# Changes to an antibody Fv against the toxin RelE

The target was the bacterial addiction module toxin RelE.

Target sequence: MLTRPITIAETQSFARAAARIWSEEELAALIDHLAHNPEDGDVIPGAGGVRKLRWGKAGVGKRGGARVIYFYYRQDCPLYLLLAYAKAQASDLSADEKKAVAGFAAIIKGAADT

Starting Fv, with VH and VL each numbered sequentially: VH: QVQLQESGPGLVKPSETLSLTCTVSGFSISDGAWHWVRQAPGKGLEWLGVIFFLGLLFYNTPFTSRLTISVDTSKNQFSLKLSSVTAADTAVYYCARSDVSLELHWGQGTLVTVSS VL: EIVLTQSPDFQSVTPKEKVTITCRASQSVGKRLHWYQQKPDQSPKLLIKHATKAASGIPSRFSGSGSGTDFTLTINSLEAEDAATYYCQQTTLARWTFGQGTKLEIK

Backbone model:
Amino acid sequence: MLTRPITIAETQSFARAAARIWSEEELAALIDHLAHNPEDGDVIPGAGGVRKLRWGKAGVGKRGGARVIYFYYRQDCPLYLLLAYAKAQASDLSADEKKAVAGFAAIIKGAADT
Amino acid sequence: QVQLQESGPGLVKPSETLSLTCTVSGFSISDGAWHWVRQAPGKGLEWLGVIFFLGLLFYNTPFTSRLTISVDTSKNQFSLKLSSVTAADTAVYYCARSDVSLELHWGQGTLVTVSS
Amino acid sequence: EIVLTQSPDFQSVTPKEKVTITCRASQSVGKRLHWYQQKPDQSPKLLIKHATKAASGIPSRFSGSGSGTDFTLTINSLEAEDAATYYCQQTTLARWTFGQGTKLEIK
């Protein structure tokens, strides 16, 4: 009675930032975690349902780690890893970043609902 | 009706950068998903990449190191740059828009030949 | 990456025959699969969207079926103008892909 793991898709922006932030092992653990816990991240207000999750770096606790920006709509859709940034860039998403991720989420929702 | 027209040089030398522009009318470039697709002579369609809402980029895996997609909102255009070209990059290049159904609405296509 | 494999690669066909083209996905794409027709020197034209829904203006002889990994485009009573190359396309992941194409020629 196991549910299927969710398919994970990455943007170019996410992939490059993640390579600087996490080891291969840490990134694999993040992907596995989100595949089984897709709603673990907090919904970002004004971003169309896009979520933010804190994820640890080597030698740093979960609270001191980096941030993952992602979109998950439902089980038959991929979970999209959109952006990543280290805690040193601790400001919230810019207005332009919010518009981009919200626009992406709207397209994915529209495609899924048709 | 959205209209898409590719433009740029039809001939590019090996090792140089292929550069194309797609001019969009009928829709704002800031609203939508904008694609490049190519087709080598006698071959199938190959999706190159997309830019969503001026910010989110997805590139087809073989092109991640050579491909740049960019947008000029003031001209309602988006562009393709493909660096370090070889004869294998000779193709008809199409720009396209996808709507919420994610189906593609295609431009006319433009042939780019990579030759000395 | 989701690979789409079409069958056959090529078929020589007689007018008025029924033609079946298949597309198999390496992973489930649900109904997020579309069929395009491309005639020589033309842009691709959308035939079937979301596996089964004909696009506006498409003749009733074209139909699509399937879901998940196995899809079929059917042309009932082929006409001479249907000589073209046919592609399936998936839109489930951000990295979209096309099948390799199926070329139909008239005998």

Every structure and outcome here reflects a computed prediction of the interface, and none was measured at the bench.

## VH Gly55 to Ile

Binding was evaluated for VH Gly55 to Ile, which was predicted to help greatly. The glycine, in CDR-H2, had made no lasting contact, whereas isoleucine lay against Asp96, Glu97 and Ala100 on a target helix. VH Leu57 also settled against target Gln12. The branched hydrocarbon probably covered helix surface that glycine had left open. This mutant became the baseline.

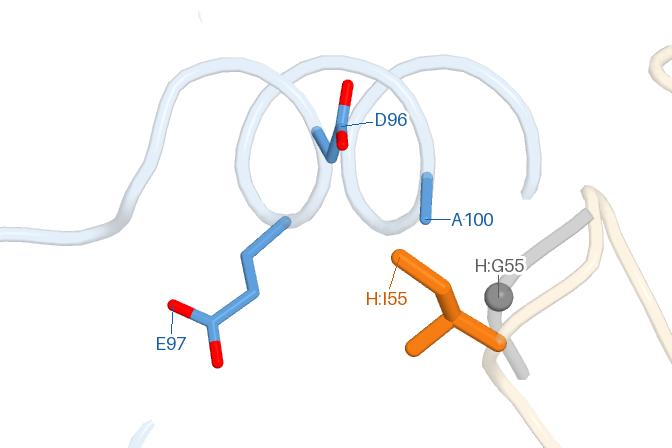
VH Gly55 to Ile, with the old residue in gray, the new side chain in orange, and target Asp96, Glu97 and Ala100 in blue. Only one of the repeated predictions is pictured each time, with dashes for its possible hydrogen bonds; the text counts only contacts that most of the models share.

## VH Phe52 to Tyr and VL Arg32 to Tyr

This double mutant showed essentially unchanged predicted binding. Either ring at VH 52 rested on target Phe104 and Ile107. In CDR-L1, VL Tyr32 removed a positive charge near target Arg74 and hydrogen-bonded to the backbone of target Ala111 and Ala112, while VH Leu102 lost target Ile107. The new bonds brought no net benefit, and neither change was kept.

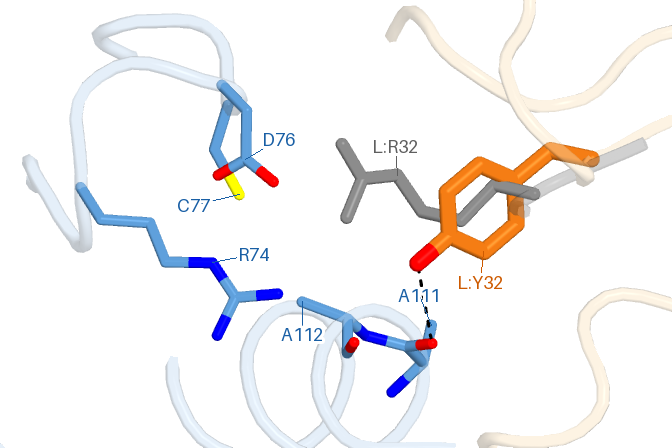
VL Arg32 to Tyr beside target Arg74, Ala111 and Ala112.

## VH Phe58 to Val and VL His50 to Val

When these changes were modeled together, the complex was destabilized. VH Phe58 had spanned target Glu10, Thr11, Tyr80 and Phe104, but valine reached only Thr11. VL 50, in CDR-L2, met target Thr114 either way. Losing the aromatic ring seemed the likelier cause, although neither change was tested alone. Both were dropped.

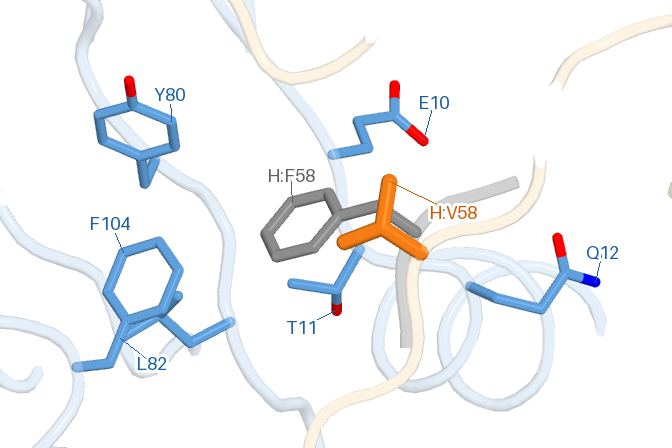
VH Phe58 to Val among target Glu10, Thr11, Tyr80 and Phe104.

## VH Leu57 to Glu

Predicted binding after VH Leu57 to Glu was on par with the baseline, which was retained. Both residues lay against target Gln12 and formed a backbone-to-backbone hydrogen bond with it, a bond that needs no particular side chain. Gains elsewhere, including a salt bridge from VL Arg32 to target Asp76, made no evident difference.

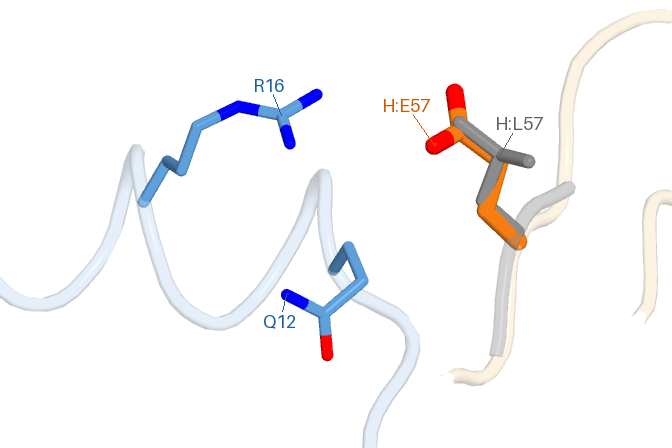
VH Leu57 to Glu with target Gln12 and Arg16.

## VH Val100 to Trp

The VH Val100 to Trp mutant was expected to bind much as the baseline did. This CDR-H3 valine only grazed target Ile107, Gly110 and Ala111, and tryptophan merely extended that light contact to target Thr114. The larger ring apparently found no pocket to fill and was not kept.

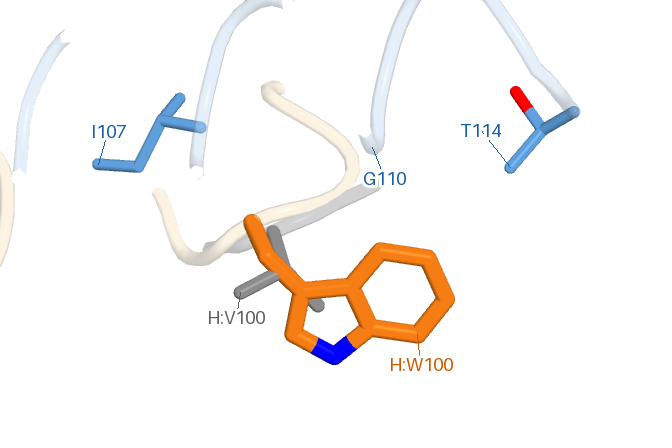
VH Val100 to Trp near target Ile107, Gly110 and Thr114.

## VH Leu57 to Glu and VH Val100 to Pro

This pair was predicted to bind about as well as the baseline. VH Glu57 preserved the contacts with target Gln12 and added a salt bridge to target Arg16, while proline gave up the light contacts of VH Val100. Surface salt bridges often barely repay the cost of shedding water, which may have applied here. The baseline stood.

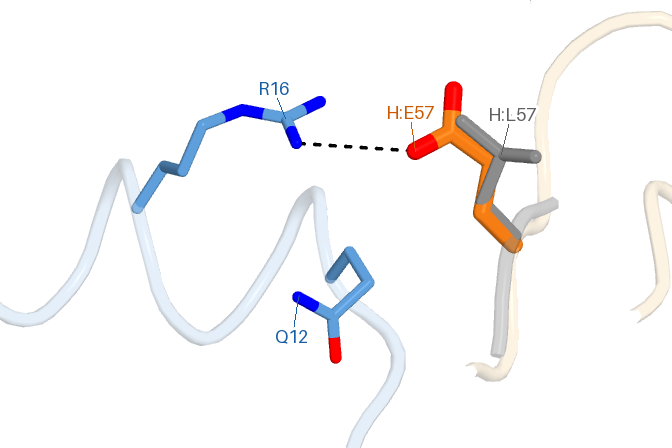
VH Leu57 to Glu alongside target Gln12 and Arg16.

## VL Thr92 to Val

Binding was computed for VL Thr92 to Val, which neither helped nor hurt. This CDR-L3 position kept its backbone hydrogen bond to target Tyr80, and valine added contact with target Pro78. Exchanging a hydroxyl for a methyl was perhaps too small a step to matter, and threonine stayed.

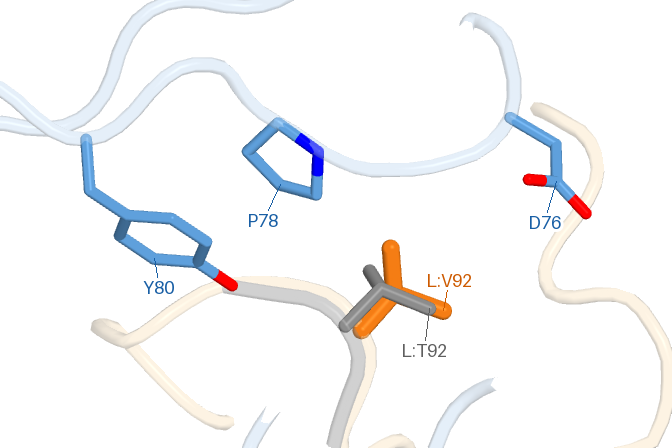
VL Thr92 to Val beside target Asp76, Pro78 and Tyr80.

## VL Lys31 to Arg

The VL Lys31 to Arg mutant showed no real shift in predicted binding. Lysine had only brushed Thr114 at the target's C-terminus, and arginine held no persistent contact. The swap preserved the charge at a peripheral CDR-L1 site and was not carried forward.

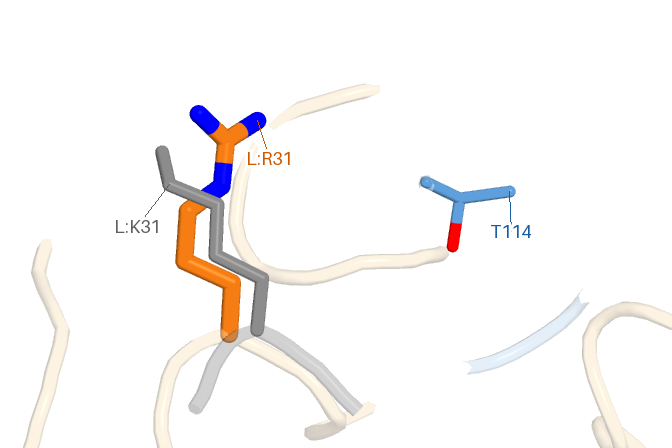
VL Lys31 to Arg near target Thr114.

## VH Gly32 to Lys and VH Phe53 to Met

When this pair was modeled, the complex was strongly destabilized. VH Phe53 had covered Ala100, Gly103, Phe104 and Ile107 along the target helix, whereas methionine met only target Lys99 and Ala100. In CDR-H1, VH Gly32 had skimmed target Ile107, and lysine found no stable partner.

A flat ring probably suited the helix face left open by the target's small alanine and glycine better than a flexible chain did. Replacing VH Gly32 could also have strained its loop, so the loss could not be assigned to either change. Both were discarded.

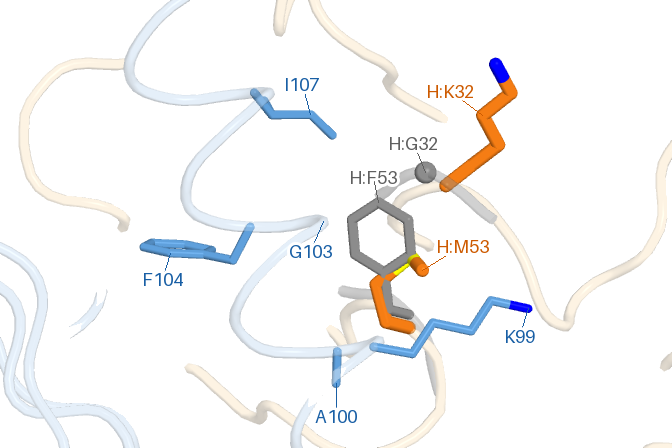
VH Phe53 to Met and VH Gly32 to Lys with target Lys99, Ala100, Gly103, Phe104 and Ile107.

## VH Leu102 to Gln and VL Arg32 to Gly

Computed binding after these changes was level with the baseline. VH Gln102 kept leucine's contact with target Ala111 but lost target Ile107, which VH Val100 picked up. VL Gly32 gave up target Ala111 and Ala112 while removing the like charge near target Arg74. Small gains and losses may have cancelled, and neither change was adopted.

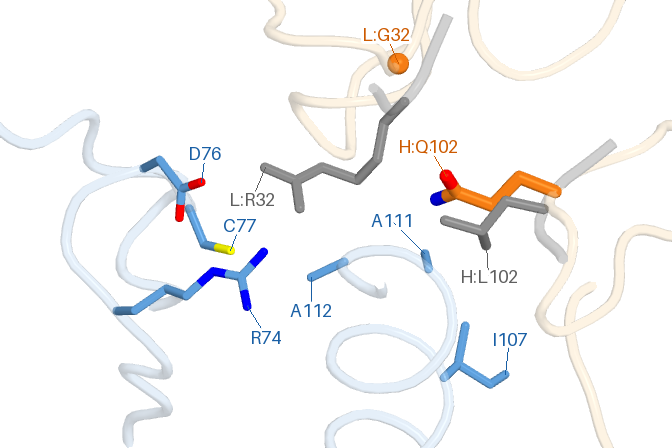
VL Arg32 to Gly and VH Leu102 to Gln with target Arg74, Ile107, Ala111 and Ala112.

## VH Leu56 to Asn and VH Leu57 to Met

This mutant was expected to bind far less avidly than the baseline. VH Leu56 had nestled in a largely nonpolar patch formed by target Thr11, Leu82, Ala100, Val101 and Phe104. Asparagine instead made backbone hydrogen bonds with target Gln12 and Ser13, while VH Met57 kept the backbone bond to Gln12 and reached target Phe104.

The Fv shifted, so that VH Phe53 lost target Gly103 and Ile107, and VH Asp31 lost its salt bridge to target Lys99. A polar amide was plausibly a poor match for the patch, though methionine's share was not isolated. The pair was rejected.

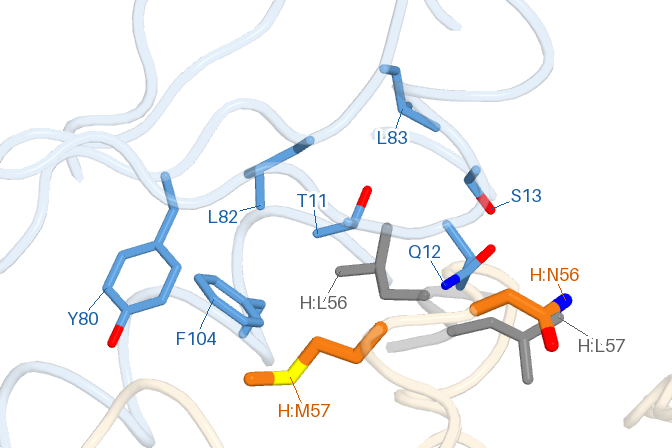
VH Leu56 to Asn and VH Leu57 to Met among target Thr11, Gln12, Ser13, Leu82 and Phe104.

## VH Leu56 to Lys and VH Leu57 to Val

By prediction, this mutant was likely to bind much less avidly than the baseline. It could not be placed reliably on the target, so no new contacts were available to explain the result. Burying a charge where VH Leu56 had sat would be costly, but that remained an inference, and valine may have contributed. The baseline was unchanged.

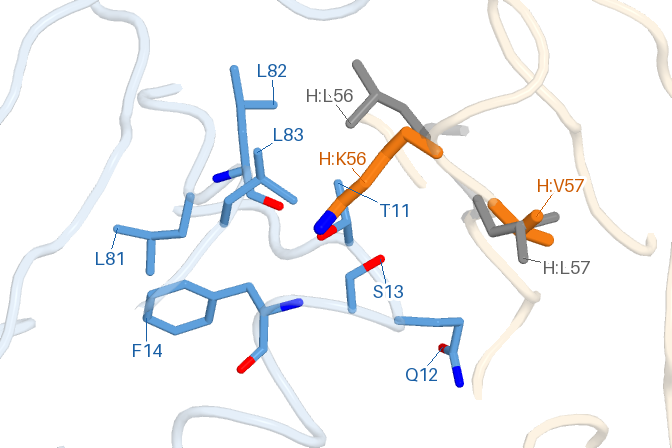
VH Leu56 to Lys and VH Leu57 to Val, laid onto the baseline pose, with target Thr11, Gln12, Leu82 and Leu83.

## VH Leu57 to Asn

Binding was evaluated for VH Leu57 to Asn, which was predicted neither to help nor to hurt. Asparagine retained leucine's contacts with target Gln12 and added hydrogen bonds to the backbone of target Gln12 and Ser13. These may simply have replaced bonds to water. Leucine was retained.

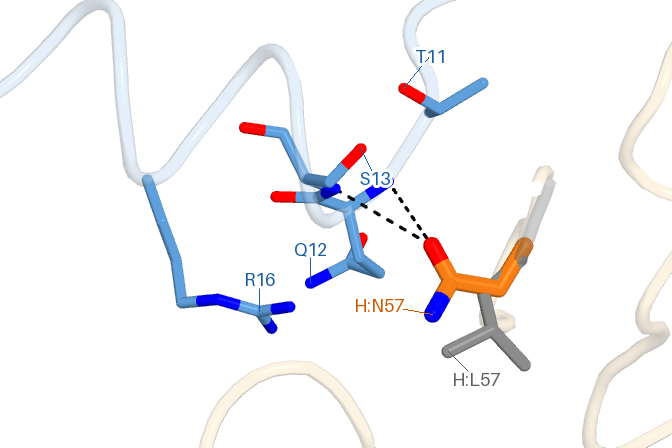
VH Leu57 to Asn beside target Thr11, Gln12, Ser13 and Arg16.

## VL Gln27 to Leu

The VL Gln27 to Leu mutant showed about the same modeled binding and was set aside. The CDR-L1 glutamine had scarcely reached target Arg4, and leucine made no regular contact. The position seemed too remote for added hydrophobicity to count.

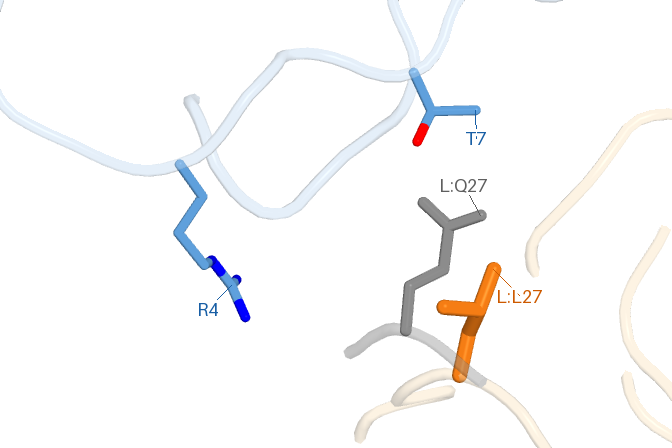
VL Gln27 to Leu near target Arg4 and Thr7.

## VH Phe52 to Tyr and VL Thr92 to Phe

When these changes were modeled, the complex was stabilized. VH Tyr52 stayed against target Phe104 and Ile107. VL Phe92 lay on Cys77 and Pro78 in a target loop and gave up the backbone bond to target Tyr80, which VL Ala94 now both bonded and touched. Contact with target Ile107 passed from VH Leu102 to VH Val100.

Aromatic rings stack well on proline, which could explain a gain that the smaller valine at VL 92 had not delivered. VH Tyr52 had earlier been part of a neutral pair, but neither change was tested alone. Both entered the baseline.

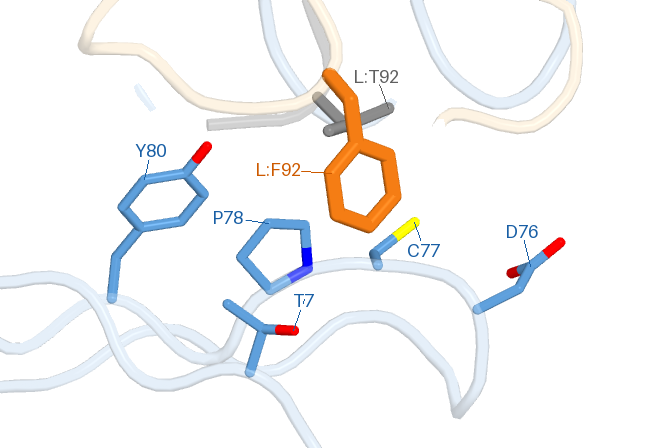
VL Thr92 to Phe with target Cys77, Pro78 and Tyr80.

## VH Leu56 to Ile

Predicted binding after VH Leu56 to Ile was on par with the new baseline. Isoleucine held target Ala100 and Phe104 but lost target Thr11, Leu82, Leu83 and Val101. Set beside the asparagine and lysine mutants, this suggested that nonpolar character mattered more than exact shape. Leucine stayed.

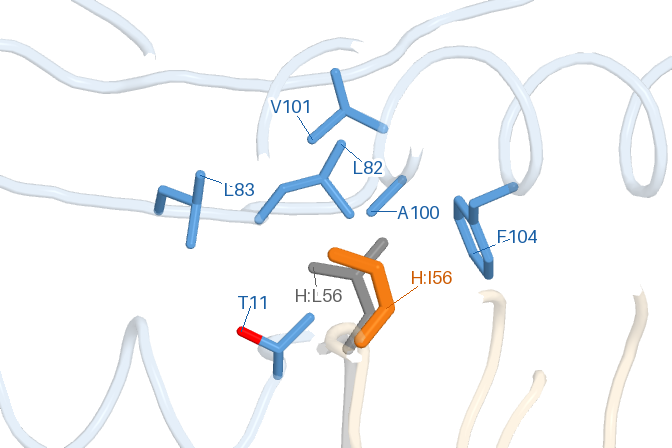
VH Leu56 to Ile among target Thr11, Leu82, Leu83, Ala100, Val101 and Phe104.

## The final design and what the predictions favored

The best design carried VH Gly55 to Ile, VH Phe52 to Tyr and VL Thr92 to Phe. It was predicted to bind far better than the starting Fv, with a confidently modeled interface.

Final Fv: VH: QVQLQESGPGLVKPSETLSLTCTVSGFSISDGAWHWVRQAPGKGLEWLGVIYFLILLFYNTPFTSRLTISVDTSKNQFSLKLSSVTAADTAVYYCARSDVSLELHWGQGTLVTVSS VL: EIVLTQSPDFQSVTPKEKVTITCRASQSVGKRLHWYQQKPDQSPKLLIKHATKAASGIPSRFSGSGSGTDFTLTINSLEAEDAATYYCQQTFLARWTFGQGTKLEIK

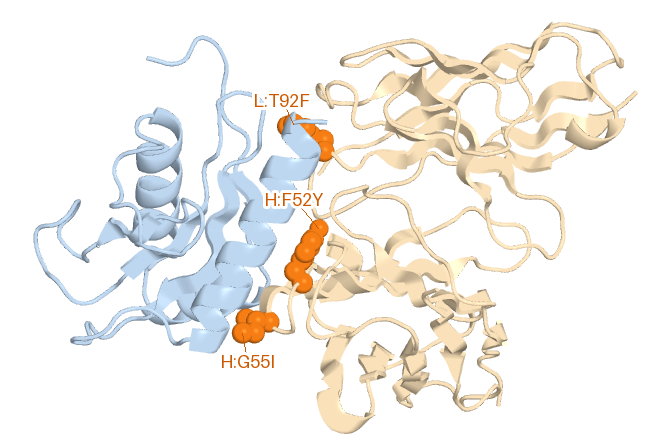
The whole final complex, with the target in pale blue, the Fv in pale orange and the side chains that differ from the start as orange spheres.

The predictions favored a hydrophobic CDR-H2 laid along the target helix from Asp96 to Ile107 and onto the neighboring strands. That meant isoleucine at VH 55, the only gain traced to a single change, along with leucine or isoleucine at VH 56 and aromatic rings at VH 52, 53 and 58. VH 57 bonded to target Gln12 through its backbone and accepted leucine, glutamate or asparagine. Phenylalanine at VL 92, against target Cys77 and Pro78, was favored together with VH Tyr52.

The predictions argued against a polar or charged residue at VH 56 and against removing the rings at VH 53 or 58, although each warning came from a double mutant. Extra hydrogen bonds, surface salt bridges and changes at lightly engaged positions such as VH 100, VL 27 and VL 31 did little. Predicted binding improved when nonpolar side chains covered more of the target.